Student: The target is a bacterial inclusion body protein, or possibly one domain of it: MAPNDKNLDNPLPGQFNSTQLNVVTTLDVANTVASKSIDGRAFLMDNSPHSKGKGTPQLQTICKQGQVLNWLIYCLDMDQRADKTWPPMARIVNIVFLDEGGEEVLGTQVCSDLKIYGGPDEIRSPYTPSYYYWAGMVRPDVTPGIYKYRLVYELDADGGGMKHYFQLSEASLRVLPYDFVPQHPHKD

The starting binder is: SDEADYGFEINVSFEIELNGRRKLMVAVNYLDDDGREYFVFFFFPINEDDDGSLSDDPPFIFHFSLDDDDAAELADNVYEVMRRRR

A model of the two together, with the target as the first chain:
Amino acid sequence: MAPNDKNLDNPLPGQFNSTQLNVVTTLDVANTVASKSIDGRAFLMDNSPHSKGKGTPQLQTICKQGQVLNWLIYCLDMDQRADKTWPPMARIVNIVFLDEGGEEVLGTQVCSDLKIYGGPDEIRSPYTPSYYYWAGMVRPDVTPGIYKYRLVYELDADGGGMKHYFQLSEASLRVLPYDFVPQHPHKD
Amino acid sequence: SDEADYGFEINVSFEIELNGRRKLMVAVNYLDDDGREYFVFFFFPINEDDDGSLSDDPPFIFHFSLDDDDAAELADNVYEVMRRRR
Repeated sequence: MAPNDKNLDNPLPGQFNSTQLNVVTTLDVANTVASKSIDGRAFLMDNSPHSKGKGTPQLQTICKQGQVLNWLIYCLDMDQRADKTWPPMARIVNIVFLDEGGEEVLGTQVCSDLKIYGGPDEIRSPYTPSYYYWAGMVRPDVTPGIYKYRLVYELDADGGGMKHYFQLSEASLRVLPYDFVPQHPHKD
Repeated sequence: SDEADYGFEINVSFEIELNGRRKLMVAVNYLDDDGREYFVFFFFPINEDDDGSLSDDPPFIFHFSLDDDDAAELADNVYEVMRRRR
């Protein structure tokens, strides 16, 4: 669900249209912490039908100028432990855009209002999720092109113990002009 | 197609290994009868025998705001589509 669910008179977010996209990390938190490596344990996906590299850290999300992107995280291994404790948690703590040399650039050069949203203190309707997520709007005036970014994850393998930090730096946005029209017919 | 008949669209699927067990991860775009859209993830166990078929064991399901019974029903429909394709 989009963070602005109270405005349901807008075109319905997520009805396979490209106005809002969900970029989801699924992450094996426990094994990432135990092995001290995120390699092979994080899977990036989005709900854009044309994105490349789905299921890999090299996901290239196809989006348009002006489009709202949501970044979500989902922890694999949701089974309750035999001792009744719950599995580990993770959250995205930073999203950083990168130049061609891999150096950080100001995220506002690509997305406006790029920050964390949600959480239990921001429940405003039954349709607003209680999870923390990131969101931002691709600037309407950003030059169309490919923009690499880094996702920084905070992992808590035992529910309140030591925090561990990992990152993926190979994801990208492929930004198309706002008026781009695919050549394929619409689904009816 | 079977996807259209069930109201979902396969976004991506691939095999993963989770805790030493093979699973088929399937992400779908799902549109319910009220026109609400969901992005739902299923992790179907893969049998460790020599044919690599999907297990009948319940999948792990990750979803936002979908009723658990609706998610379980969707899982059955997704399972059937993926079983046929493997």

Tutor: Every structure and outcome here is a computed prediction, with no laboratory measurement behind it.

Student: What does F14W do? Binder Phe14 lies against the target's Phe43, Met45 and Gly55.

Tutor: Predicted affinity decreases sharply, and the mutant cannot be placed reliably on the target. Tryptophan's double ring is probably too large for this spot, so Phe14 stays.

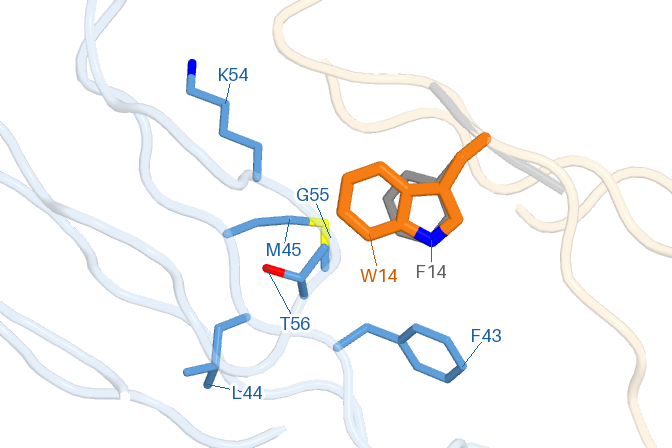
F14W laid onto the earlier pose, with the old side chain gray, the new one orange, and target residues including Phe43, Met45 and Gly55 blue. The close-ups each come from a single predicted structure, whose polar contacts are dashed; the text follows the consensus of the predictions, so the two can differ.

Student: And V12W? Val12, on the same binder strand, touches target Met45 and Lys54.

Tutor: That replacement is predicted to be strongly deleterious. No convincing binding arrangement emerges, which suggests that a space suited to valine cannot take so much bulk.

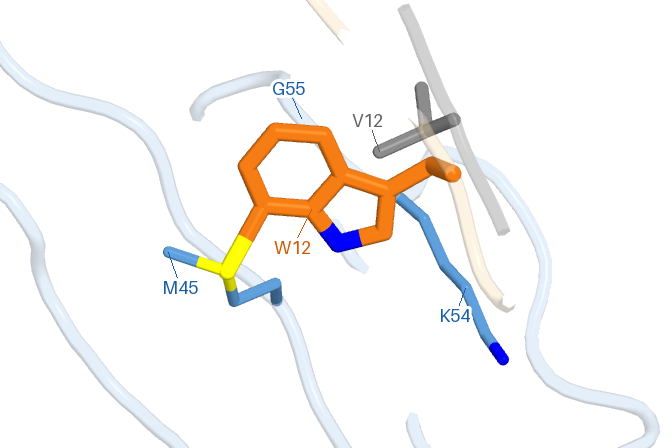
V12W beside target Met45, Lys54 and Gly55.

Student: What about V28I, at a position on the binder's second strand with no stable target contact?

Tutor: It is predicted to be neutral. The binder shifts, but isoleucine finds no lasting partner either, and Val28 is retained.

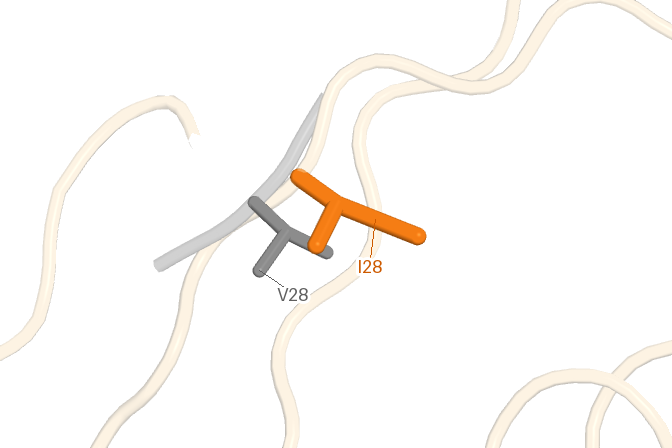
V28I, with no target residue near enough to draw.

Student: Suppose R36S is paired with F39W. Binder Arg36 has no regular partner, while Phe39 rests on target Val24, Asp46 and Asn47.

Tutor: Predicted affinity decreases, and the binder's placement becomes uncertain. Tryptophan may crowd the site that phenylalanine filled, though this mutant cannot separate the two replacements.

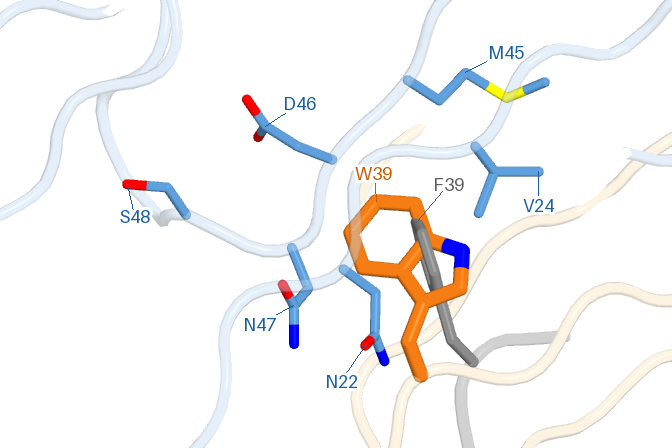
F39W near target Val24, Asp46 and Asn47.

Student: How does I16L with F41S fare? Binder Ile16 touches target Phe43, and binder Phe41 covers target Val24 and Met45.

Tutor: The pair is predicted to be deleterious, with no dependable model of the complex. Small, polar serine might leave a hydrophobic patch uncovered, but leucine's different branching could also matter.

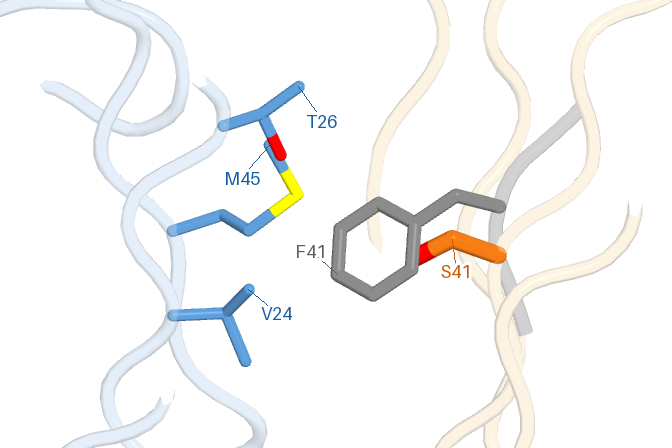
F41S with target Val24, Thr26 and Met45.

Student: What happens with R36W alone, given that binder Arg36 has no consistent hold on the target?

Tutor: Predicted affinity is about the same. The binder repositions, yet tryptophan forms no stable contact, so this side chain seems to contribute little. The starting binder remains the best design so far.

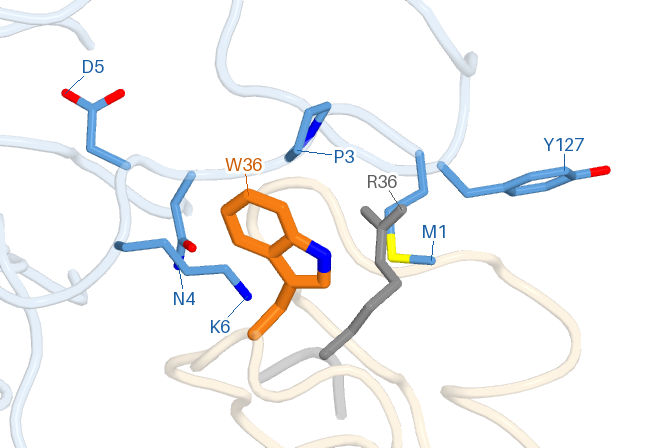
R36W with target Pro3, Asn4 and Tyr127.

Student: And F62Y? Phe62, on the binder's fourth strand, leans on target Tyr74.

Tutor: The prediction is neutral, so Phe62 stays. Tyrosine keeps the contact with target Tyr74, reaches Met78 and hydrogen-bonds to the Cys75 backbone. However, the binder moves and its Phe14 loses target Met45, which may cancel those gains.

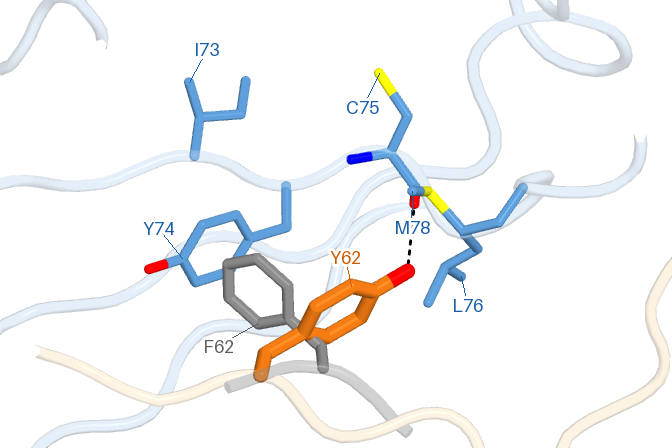
F62Y beside target Tyr74, Cys75 and Met78.

Student: Asn19, in a binder loop, hydrogen-bonds to target Asn31. What does N19L do?

Tutor: It decreases predicted affinity and leaves the binding geometry unclear. Leucine's side chain cannot make that hydrogen bond, a plausible cause of the loss.

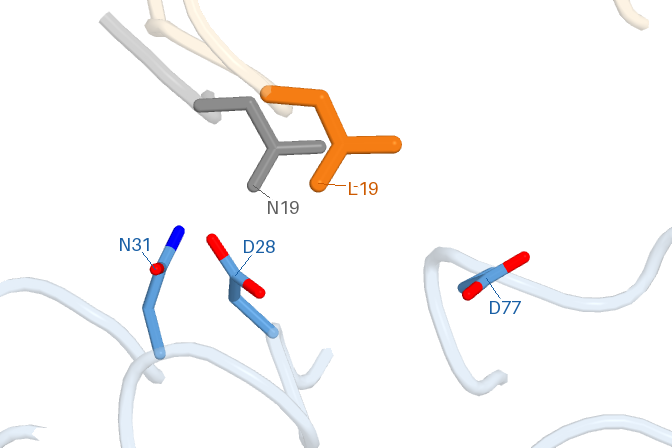
N19L near target Asp28, Asn31 and Asp77.

Student: What about F14T with A27M? Binder Phe14 sits on target Phe43, Met45 and Gly55, whereas binder Ala27 only grazes that methionine.

Tutor: Together they are predicted to be deleterious, and the mutant has no well-defined position on the target. Threonine may be too small to replace the ring, or the added methionine may crowd the interface.

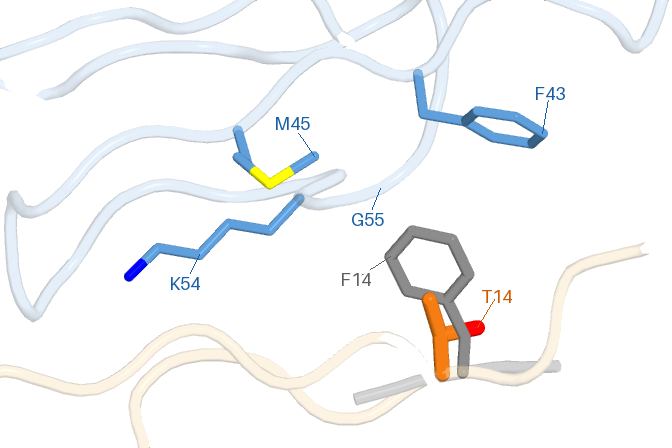
F14T with target Phe43, Met45 and Gly55.

Student: And F60Q? Phe60, on the binder's fourth strand, contacts target Tyr74 and Met78.

Tutor: Predicted affinity increases, making this the best design so far. Glutamine only brushes target Leu76, Asp77 and Met78. The binder shifts, and its Phe41 takes over from its Phe43 in touching target Tyr74. The benefit may come from letting the sheet settle differently, since glutamine itself adds little contact.

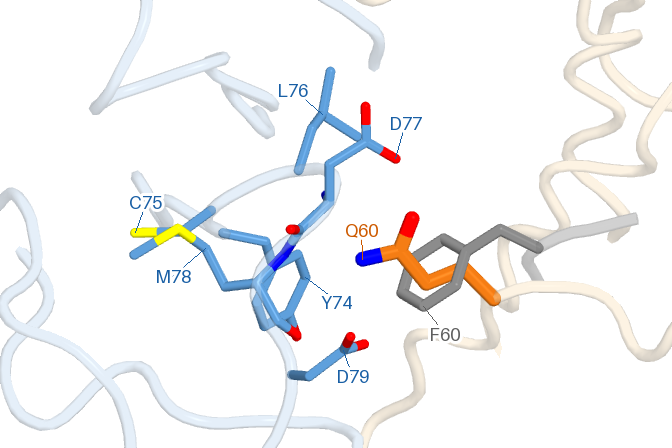
F60Q near target Tyr74, Leu76, Asp77 and Met78.

Student: From that design, what does Q60R do to glutamine's light contact with the target loop?

Tutor: Predicted affinity is essentially unchanged. Arginine forms a salt bridge with target Asp79, but the cost of taking charged groups out of water may offset it. Gln60 is carried forward.

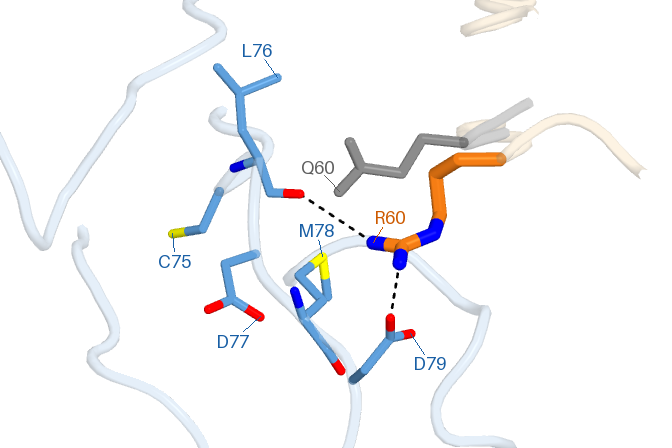
Q60R beside target Asp77, Met78 and Asp79.

Student: How about F39S with D68S? Binder Phe39 now touches target Val24, Met45, Asp46 and Asn47, while Asp68, in a binder helix, has no stable target partner.

Tutor: There is a large decrease in predicted affinity, and no trustworthy complex. Losing a ring that touches so much of the target is the likelier cause, although neither replacement is isolated.

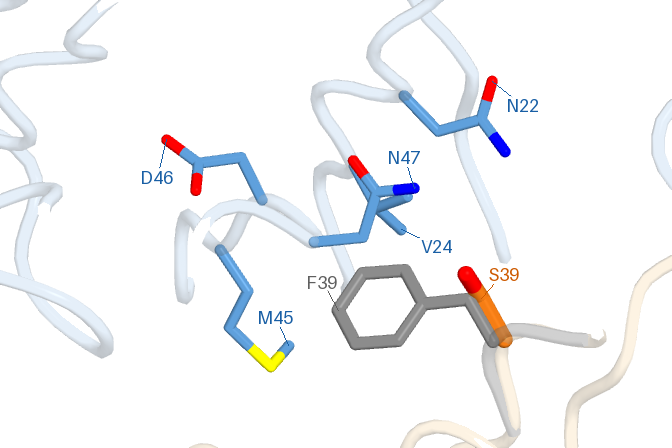
F39S laid onto the earlier pose, with target Val24, Met45, Asp46 and Asn47.

Student: And E37K? Glu37, on the binder's third strand, initially hydrogen-bonds to the backbone of target Gln15, but has no persistent contact in the best design so far.

Tutor: The charge reversal is predicted to be deleterious. Where the mutant sits is uncertain, and the contacts do not explain the loss.

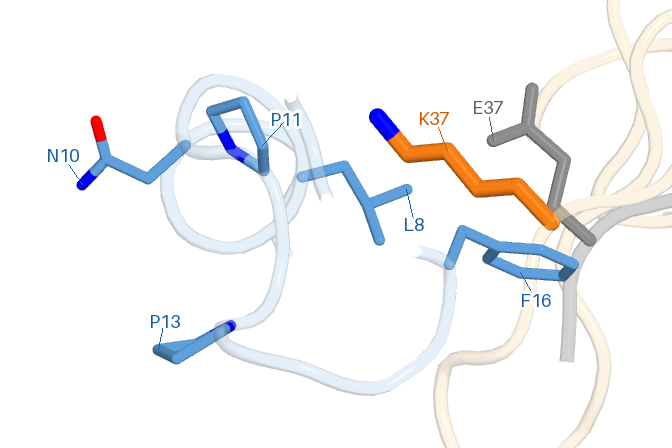
E37K with target Asn10, Pro11, Pro13 and Phe16.

Student: What of N19R with H63I? Both are in binder loops, where Asn19 bonds to target Asn31 and His63 just reaches target Tyr74.

Tutor: Predicted affinity decreases. Arg19 forms salt bridges with target Asp77 and Asp79, and binder Gln60 gains a hydrogen bond to the backbone of target Leu76, while Ile63 makes no lasting contact. Losing the Asn31 bond may outweigh the additions, consistent with N19L, but H63I could share the blame.

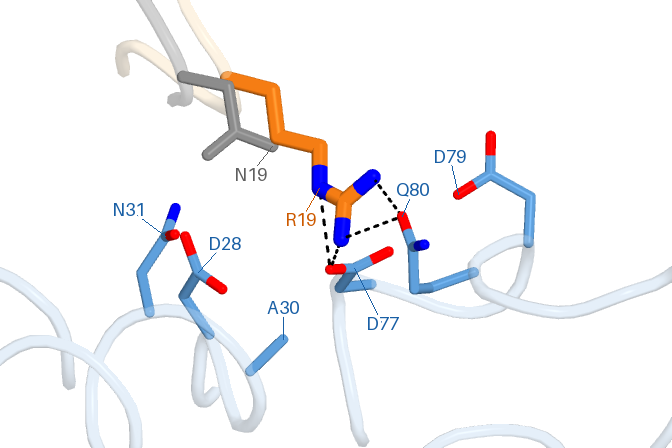
N19R near target Asn31, Asp77 and Asp79.

Student: What does F64Q do? Phe64, in a binder loop, skims target Asn22, Leu72 and Tyr74.

Tutor: It is predicted to be neutral and is not adopted here. Glutamine lightly touches target Leu72 and Tyr74, and binder Gln60 again bonds to the backbone of target Leu76. The ring appears dispensable in this arrangement.

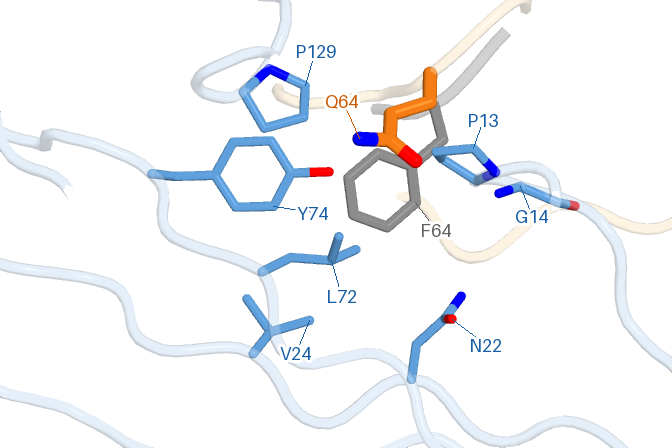
F64Q with target Asn22, Leu72 and Tyr74.

Student: And E37I, with binder Glu37 still lacking a regular partner?

Tutor: Predicted affinity decreases. Isoleucine gains no stable contact, and binder Phe41 loses target Tyr74. Both replacements at position 37 remove a negative charge, so that charge may help indirectly. The F60Q mutant remains the best design so far.

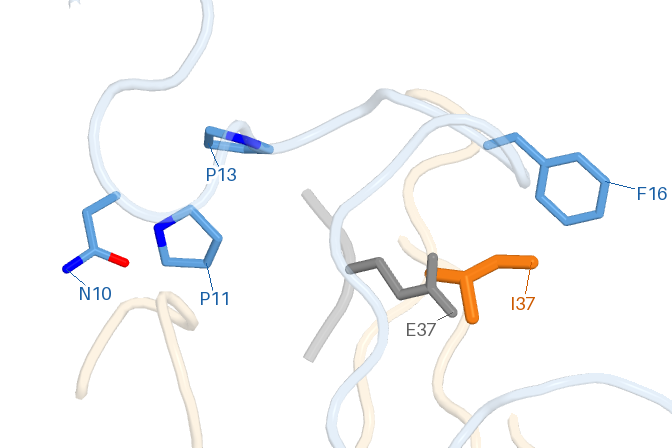
E37I near target Asn10, Pro11, Pro13 and Phe16.

Student: What about F41I? Phe41, on the binder's third strand, lies against target Val24, Met45 and Tyr74.

Tutor: This replacement is predicted to be strongly beneficial and is carried forward. Isoleucine keeps target Val24 and Met45. As the binder moves, its Phe43 regains target Tyr74, and its Phe62 reaches target Val24 and Leu72. A smaller, branched side chain well suited to a strand probably preserves the hydrophobic contact while letting its neighbours approach.

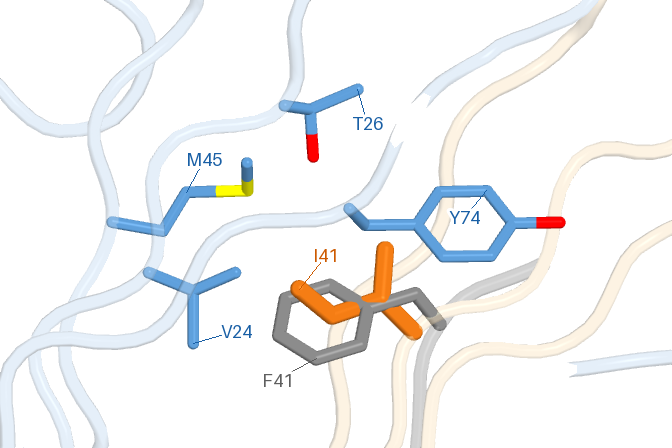
F41I beside target Val24, Met45 and Tyr74.

Student: How does adding F43V with F64Q fare? Binder Phe43 touches target Thr26, Tyr74 and Leu76, and binder Phe64 now rests on target Leu72 and Tyr133.

Tutor: Predicted affinity increases greatly, and both are kept. Val43 only grazes target Leu76, while Gln64 lies against target Leu72 and hydrogen-bonds to Tyr74. The binder shifts: its Phe14 gains target Met45 and its Met25 gains target Thr26 and Leu76, though its Phe62 loses target Val24 and Leu72.

Less bulk at position 43 may allow a closer fit. F64Q alone is predicted to be neutral, but that is before F41I, so neither replacement can take sole credit.

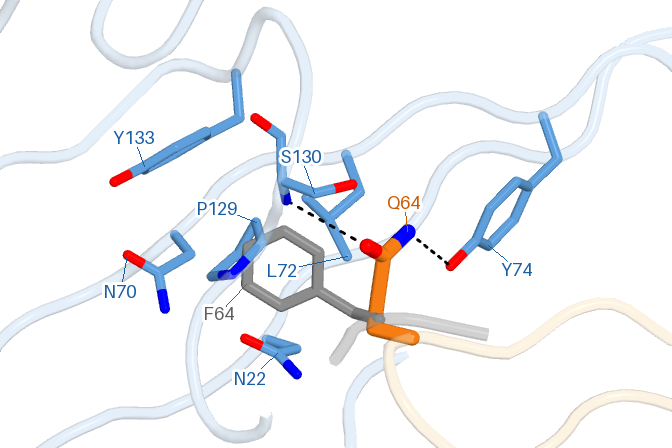
F64Q near target Leu72, Tyr74 and Tyr133.

Student: Which design is best overall?

Tutor: The one carrying F41I, F43V, F60Q and F64Q. Its predicted affinity is far above that of the starting binder, and its interface is modelled with confidence.

Its sequence is: SDEADYGFEINVSFEIELNGRRKLMVAVNYLDDDGREYFVIFVFPINEDDDGSLSDDPPQIFHQSLDDDDAAELADNVYEVMRRRR

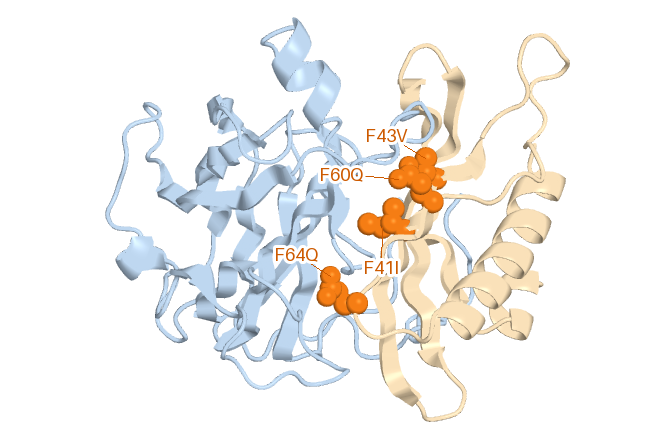
The whole final complex, with the target pale blue, the binder pale orange and side chains that differ from the start as orange spheres.

Student: So what does this target want from a binder?

Tutor: The predictions favor a hydrophobic sheet face with carefully sized side chains. Binder Val12, Phe14 and Ile16 cover the area around target Phe43 and Met45. Binder Phe39 and Ile41 cover target Val24 and Met45, while binder Leu18, Met25 and Phe62 meet target Leu76. Phenylalanine is favored at 14 and 39, and compact branched residues at 12, 41 and, alongside Gln64, 43.

Around that face, they favor neutral amides. Binder Asn11 hydrogen-bonds to target Asp46 and Lys54, binder Asn19 to target Asn31, and binder Gln64 to target Tyr74. At position 60, glutamine is preferred to phenylalanine.

They argue against tryptophan at 12 or 14, against giving up Asn19 or Glu37 and, less certainly because the replacements come in pairs, against small polar residues at 14, 39 or 41 and tryptophan at 39. An added salt bridge or hydrogen bond does not by itself ensure higher predicted affinity; the fit of the whole face seems to matter more.